Engineer: The target is regulatory protein AsnC from Haemophilus influenzae.

Target sequence: MHNIDSLDQKILRVLTKDARTPYAEMAKNFGVSPGTIHVRVEKMRQSGIIKGTKVIIDERKLGYDVCCFIGIILKSAKDYEKVIKKLESFDEVVEAYYTTGNYSIFLKVMTHTIAELHSVLATKIQLIDEIQSTETLISMQNPILRDIKP

Starting binder: GKYTKEDIERMHRLSKQFFELAEEGIKKYGDNAEAEFTENEDFEDYKYTFRFIDEKRGRFIERIMQLILYKKNGLIEHMSIKIDITPLKDLQ

Predicted structure:
């Protein structure tokens, strides 16, 4: 069981906004020692609450003009694992979810152009026999993109 | 909600790419392609349907490309692009 207390929450709220925040700064603001911060962060890392850090990029500035959500209906729910394994091999697929509702799988795909999106659909996804149909929604804006509040 | 200048430029690029791809499809699929255009004060709806046979898999495929331009006071306010693939068993 990975219980966190109010100090742990304060630490997480700082680090999810800026993972490079010095422990000394947090210690000062929270009225504890830097060693206390270090111990709490290490404990959360070892328990898996903190999985790591990475840079956040703006994909559109790298030429990814197309962000597309794809709803997939499978011919049979039992084919889920086989289909996910195939989808995992496509670099353009950046997120995949096993969902309830009308779709079996919900994807996020990123490409540079509409022609590339069409190619992913026509030469990769369409070749998966277990897929019954797809429906696409191209994202026009993503004005809210943030982490949960710990 | 208002689009930035960059967003509007992106919408223009994507719509141009959409129509270029749709026109290529019309040429490629001939009689197995349909183009539908619906327009009024509120929207312009461009829908392209391509039907073909995937001979390796022995099935009919329907691909729908649809672009809708939503208008207000004669100006484009929003754009929707959709590209769907549906295997058809038999056309009835």
């Amino acid at each position: 069981m990975h219980n966190i207390d109010s100090l742990d929450q304060k630490i997480l709220r700082v680090l999810t906004k800026d993972a490079r925040t010095p422990y000394a700064e947090m210690a000062k603001n929270f009225g504890v020692s830097p060693g206390t911060i270090h111990v709490r962060v290490e404990k959360m890392r070892q328990s898996g609450i903190i999985k790591g850090t990475k840079v956040i990029i703006d994909e559109r500035k790298l030429g990814y003009d197309v962000c597309c959500f794809i709803g997939i209906i499978l011919k049979s729910a039992k084919d889920y694992e086989k289909v996910i394994k195939k989808l995992e091999s496509f670099d353009e697929v950046v997120e995949a979810y096993y969902t309830t509702g009308n779709y079996s799988i919900f994807l996020k795909v990123m490409t540079h152009t509409i022609a590339e999106l069409h190619s992913v659909l026509a030469t990769k996804i369409q070749l998966i026999d277990e897929i019954q149909s797809t429906e696409t929604l191209i994202s026009m804006q993503n004005p809210i993109l943030r982490d949960i509040k710990p | 909600g208002k689009y930035t200048k960059e967003d509007i430029e992106r919408m223009h690029r994507l719509s141009k790419q959409f129509f270029e791809l749709a026109e290529e499809g019309i040429k490629k699929y001939g009689d197995n392609a349909e183009a539908e255009f619906t327009e009024n004060e509120d929207f312009e709806d461009y829908k392209y349907t391509f039907r073909f046979i995937d001979e390796k898999r022995g099935r009919f495929i329907e691909r729908i490309m649809q672009l809708i331009l939503y208008k207000k006071n004669g100006l484009i306010e929003h754009m929707s692009i959709k590209i769907d693939i549906t295997p058809l068993k038999d056309l009835q």

Analyst: All structures and binding changes here are computed predictions, not measurements.

Engineer: What does R10K do in the binder's first helix?

Analyst: It scores below the starting design. Arg10 hydrogen-bonds to the target backbone at Asp65, Ser139 and Met140, while lysine keeps only the Asp65 bond. The charge is unchanged, so arginine's branched set of donors probably matters.

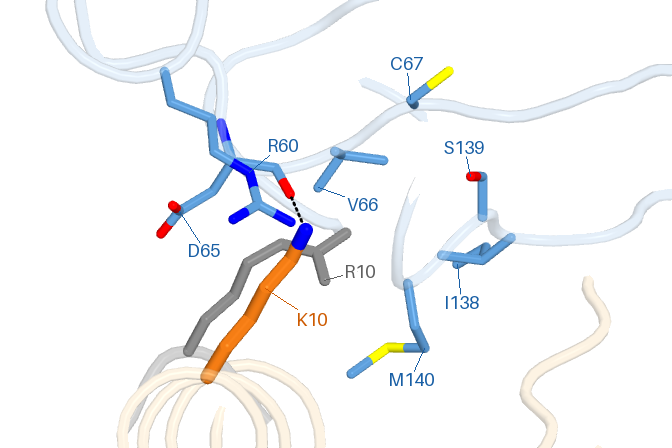
R10K, with the old side chain gray, the new one orange and target residues, including Asp65, Ser139 and Met140, blue. Each close-up shows one of several predicted models, with close polar atoms joined by dashes; the discussion ignores those that don't recur across predictions.

Engineer: How about M11H and F18I in that helix, with R59V in strand 3?

Analyst: That candidate is a poorer predicted binder. His11 still rests against target Met140, Ile18 fits closer to target Ile114, and Val59 removes a positive charge near target Lys75. Binder Gln17 loses target Thr113, but the contacts offer no clear explanation.

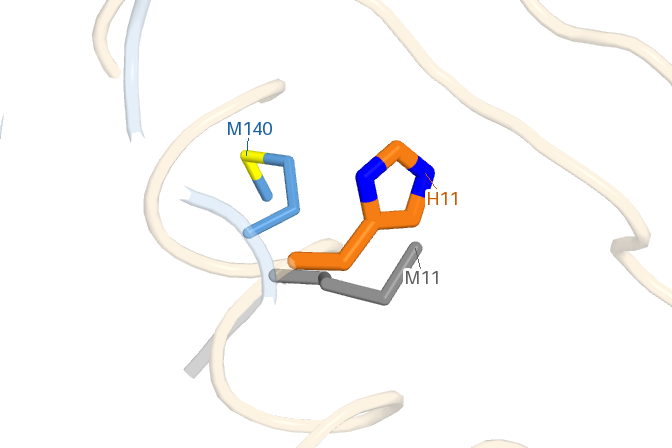
M11H beside target Met140.

Engineer: And M11I and R59L, with K82Y in strand 4?

Analyst: They are expected to reduce affinity. Tyr82 trades a salt bridge to target Glu135 for contact with Leu137, Ile11 only grazes target Met140, and Leu59 finds no lasting partner. Any of these could contribute.

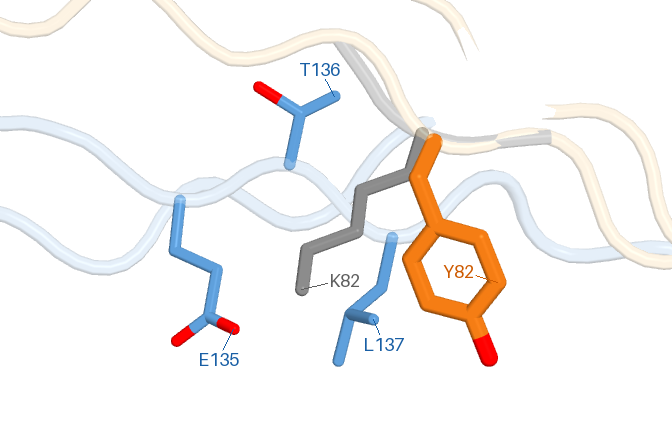
K82Y with target Glu135, Thr136 and Leu137.

Engineer: What about R63E and L67I in strand 3, plus P87D in strand 4?

Analyst: The modelled interface deteriorates. The binder shifts, losing Arg63's hydrogen bonds to target His118 and Gln126, and Pro87's packing against target Gln132 and Ser133. Neither residue at binder position 67 engages the target steadily.

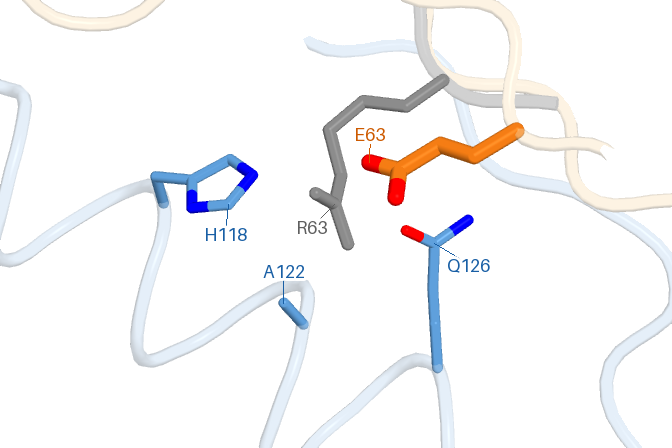
R63E near target His118, Ala122 and Gln126.

Engineer: Suppose strand 4 takes K82P, I83T and D84N.

Analyst: The candidate scores about level with the start. In a shifted pose, Thr83 pairs its backbone with target Thr134, whereas Ile83 bonded to target Thr136. Target Glu135 loses both the binder's attractive Lys82 and its repulsive Asp84, changes that may offset each other.

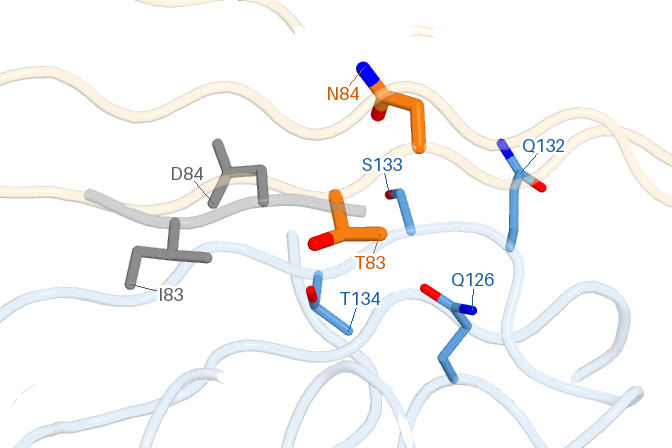
I83T and D84N near target Gln132, Ser133 and Thr134, with the old binder laid onto the new pose.

Engineer: What of G1D at the N-terminus, F52Q in strand 2, and R59Y?

Analyst: That combination is inferior by the score. Gly1 and Phe52 only brush the target, and none of the replacements holds a contact. Binder Arg63 also loses its bond to target His118, so the cost may be indirect.

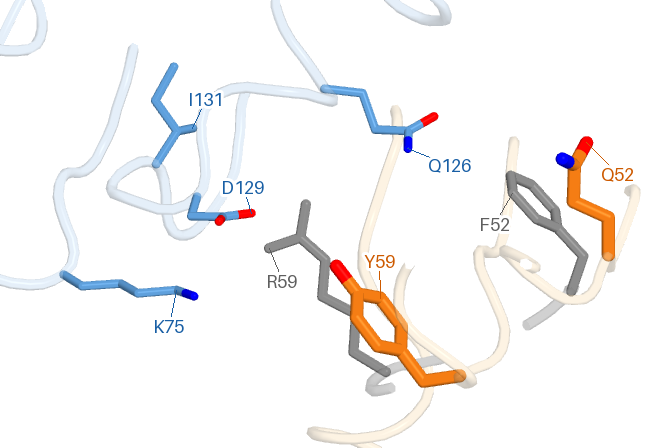
R59Y and F52Q with target Lys75, Gln126 and Asp129.

Engineer: How do K82D and P87D fare together?

Analyst: They score below the start. The binder moves, and Asp82 bonds to target Gln126 and Thr134, giving up the Glu135 salt bridge. Asp87 loses proline's packing and binder Arg63 leaves target His118, losses that may outweigh the new bonds.

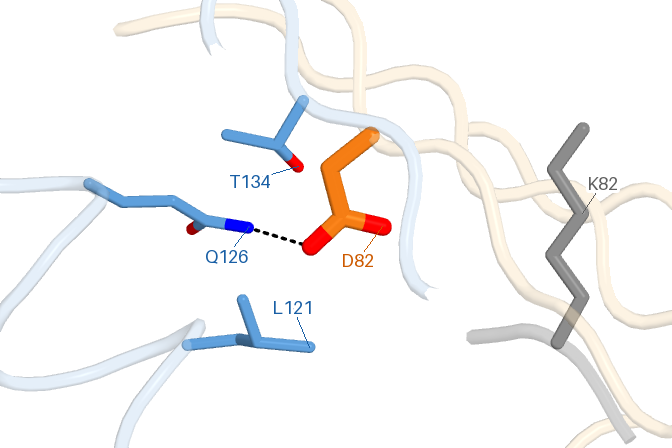
K82D near target Gln126 and Thr134, with the old binder overlaid on the new pose.

Engineer: And Y3H alone, in the opening loop?

Analyst: It makes a poorer predicted binder. Tyr3 lies against target Met140 and Gln141, whereas histidine offers just a hydrogen bond to Gln141. Binder Arg10 also loses bonds to the target backbone, suggesting that the larger ring steadies this region.

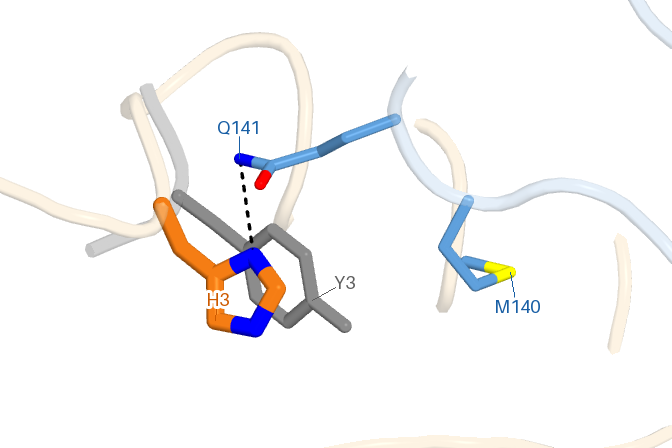
Y3H beside target Met140 and Gln141.

Engineer: What happens with R10Y and R59Q?

Analyst: Affinity is expected to fall. Like lysine, Tyr10 keeps the bond to target Asp65 but not those to Ser139 and Met140, while Gln59 hardly reaches target Asp129. This fits a preference for Arg10, though the swaps are not separated.

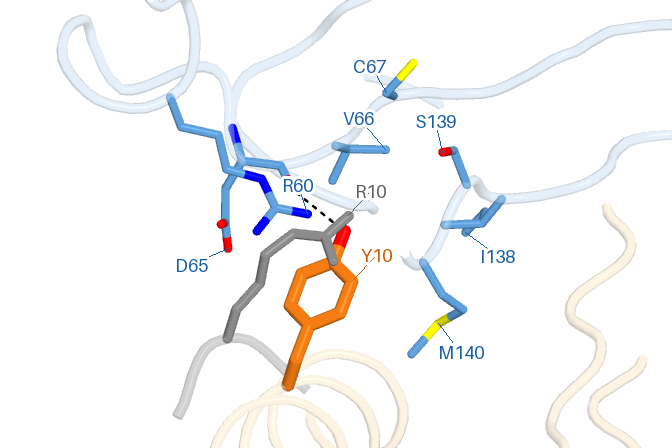
R10Y among target Arg60, Asp65, Ser139 and Met140.

Engineer: What about I81S and K82F in strand 4?

Analyst: Predicted binding is about unchanged, so the start remains the running best. The binder repositions, and Phe82 nestles among target Ile125, Gln126, Ile131 and Thr134. That may compensate for losing Lys82's salt bridge and Ile81's hydrophobic contact with target Ile138.

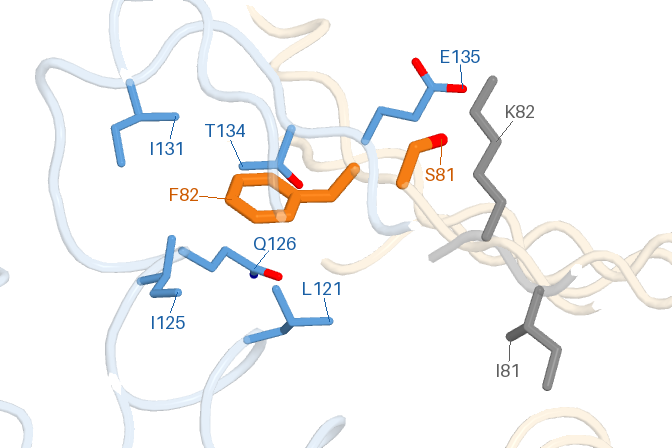
K82F and I81S near target Ile125, Ile131 and Thr134, with the old binder superimposed on the new pose.

Engineer: And S15A in helix 1 with I83T?

Analyst: This candidate scores far above the start and becomes the running best. Strand 4 slides along the target by two residues. Thr83 pairs with the backbone of target Thr134, Ile81 takes over Ile83's contact with target Leu121, and Met79 moves onto target Ile138, while binder Ile76 covers target Met140.

The new register plausibly matches the hydrophobic side chains better. Ala15 has no stable target contact, though alanine generally favors helices. Neither swap earns sole credit, especially since I83T brings no gain alongside K82P and D84N.

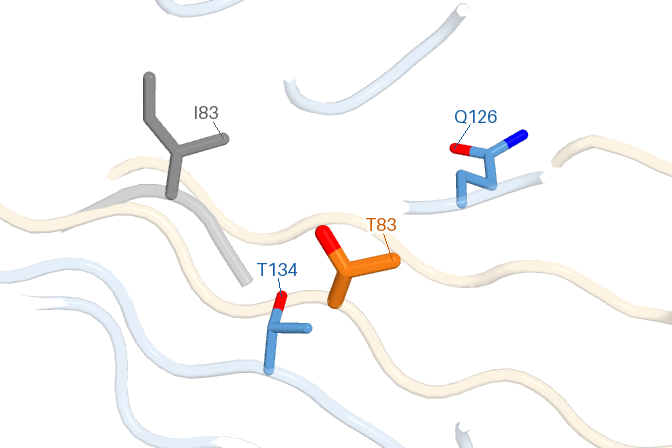
I83T with target Gln126 and Thr134, the old binder laid onto the new pose.

Engineer: With those kept, what does K56E do in strand 2?

Analyst: It is slightly superior by the score and carries forward. Lys56 has no regular partner, but glutamate accepts a hydrogen bond from target Gln126. Binder Arg59 also gains a salt bridge to target Asp129, which may help.

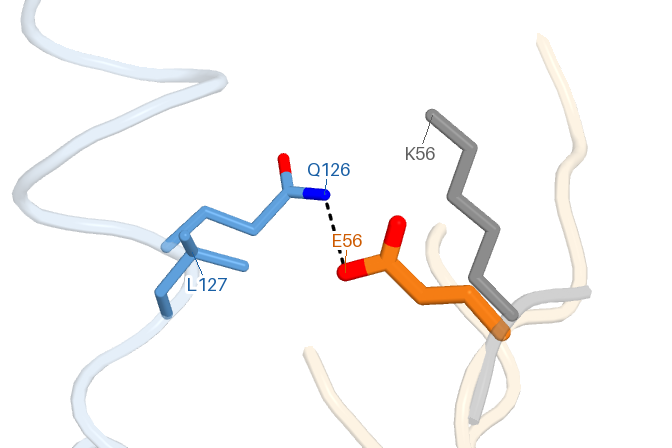
K56E beside target Gln126 and Leu127.

Engineer: What if G25L in helix 1, R63E and D84N are added?

Analyst: The modelled interface improves slightly, giving a new running best. Leu25 reaches target His118, which glycine does not, and Glu63 hydrogen-bonds to that ring in place of arginine's bond to target Gln126. Asn84 stays peripheral, and binder Glu56 loses its new bond. Enclosing the histidine may explain the gain, but R63E also appears in a poorer candidate, so context seems to matter.

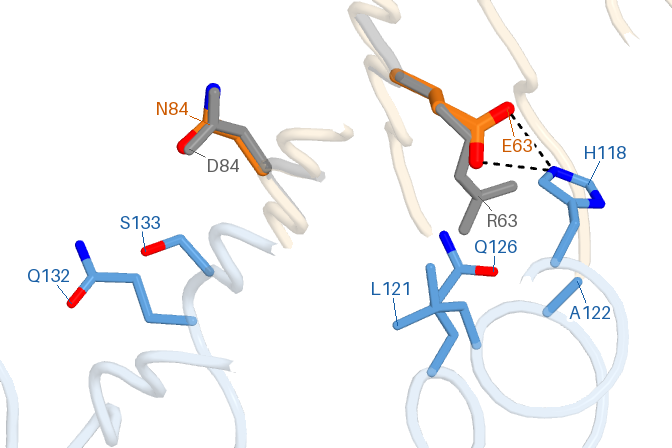
R63E and D84N with target His118, Gln126, Gln132 and Ser133.

Engineer: How does M79E fare in strand 4?

Analyst: It scores about the same as the running best and is not kept. Glutamate preserves methionine's packing and backbone bond with target Ile138, suggesting that strand pairing matters more here than the side chain's tip.

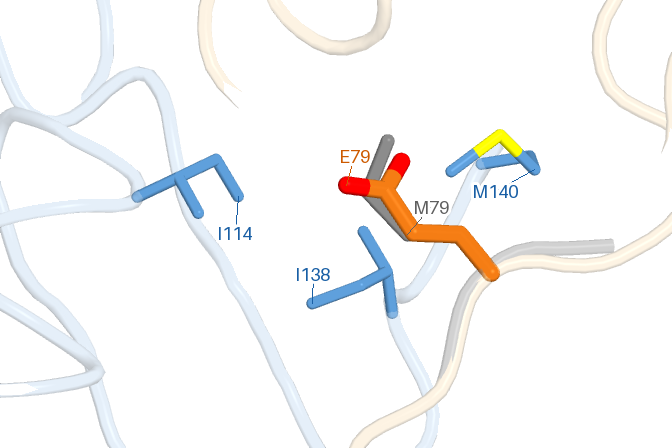
M79E near target Ile114, Ile138 and Met140.

Engineer: And M11Q with P87D?

Analyst: Expected affinity hardly moves, so neither stays. Gln11 lies against target Met140 as methionine does, and Asp87 turns proline's contact with target Lys75 into a salt bridge. Binder Met79 loses its backbone bond to target Ile138, possibly cancelling any benefit.

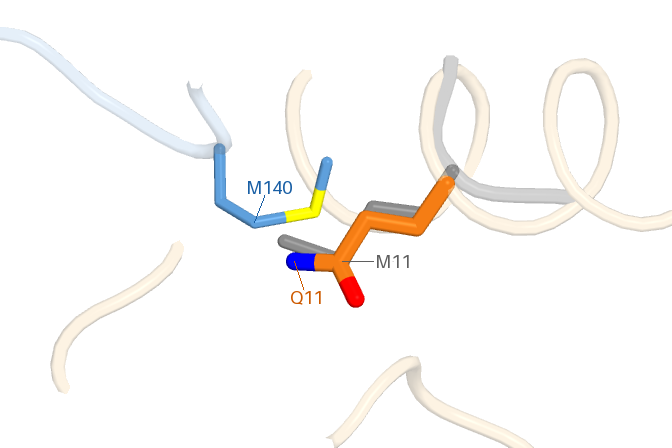
M11Q beside target Met140.

Engineer: What about S80N in strand 4?

Analyst: It is roughly equal by the score and is left out. Asparagine hydrogen-bonds to target Glu135 and the Thr136 backbone, where serine makes only glancing contact. Binder Met79 again loses its backbone bond, so this may be an even trade.

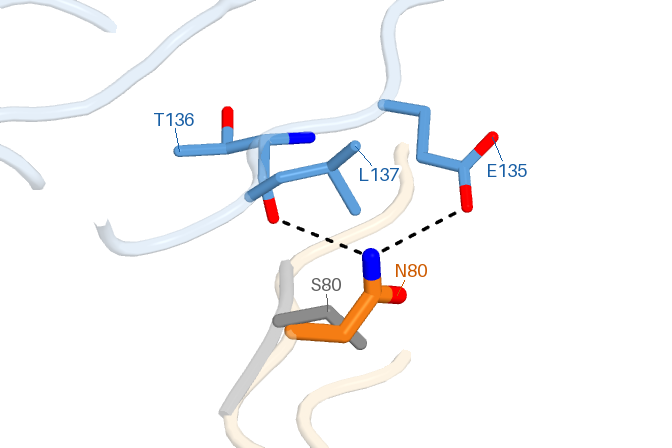
S80N with target Glu135, Thr136 and Leu137.

Engineer: Which design is best overall?

Analyst: The one carrying S15A, G25L, K56E, R63E, I83T and D84N, a far better predicted binder than the start, with a confidently modelled interface.

Its sequence: GKYTKEDIERMHRLAKQFFELAEELIKKYGDNAEAEFTENEDFEDYKYTFRFIDEERGRFIEEIMQLILYKKNGLIEHMSIKTNITPLKDLQ

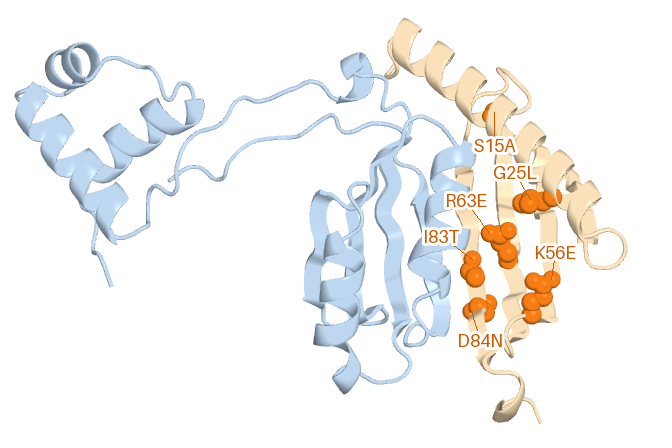
The final complex, with the target pale blue, the binder pale orange and the changed side chains as orange spheres.

Engineer: What does this target want from a binder?

Analyst: The predictions favor a paired strand, with binder Met79, Ile81, Thr83 and Ile85 bonding backbone to backbone with target Ile138, Thr136, Thr134 and Gln132. Hydrophobic side chains at binder positions 76 and 81 cover target Met140 and Leu121, while position 79 tolerates glutamate.

Along the helix, they favor aromatic Tyr3 just before it and Arg10 donating hydrogen bonds to the target backbone. Binder Asp7 and Arg13 complement target Arg60 and Asp65, and binder Leu14 and Gln17 cover target Ile114. Target His118 is enclosed by the binder's nonpolar Leu21 and Leu25, with Glu63 as a hydrogen-bond partner.

They argue against replacing Arg10, even with lysine, or shrinking Tyr3 to histidine. Extra polar contacts bring no predicted gain where strand pairing is lost along the way.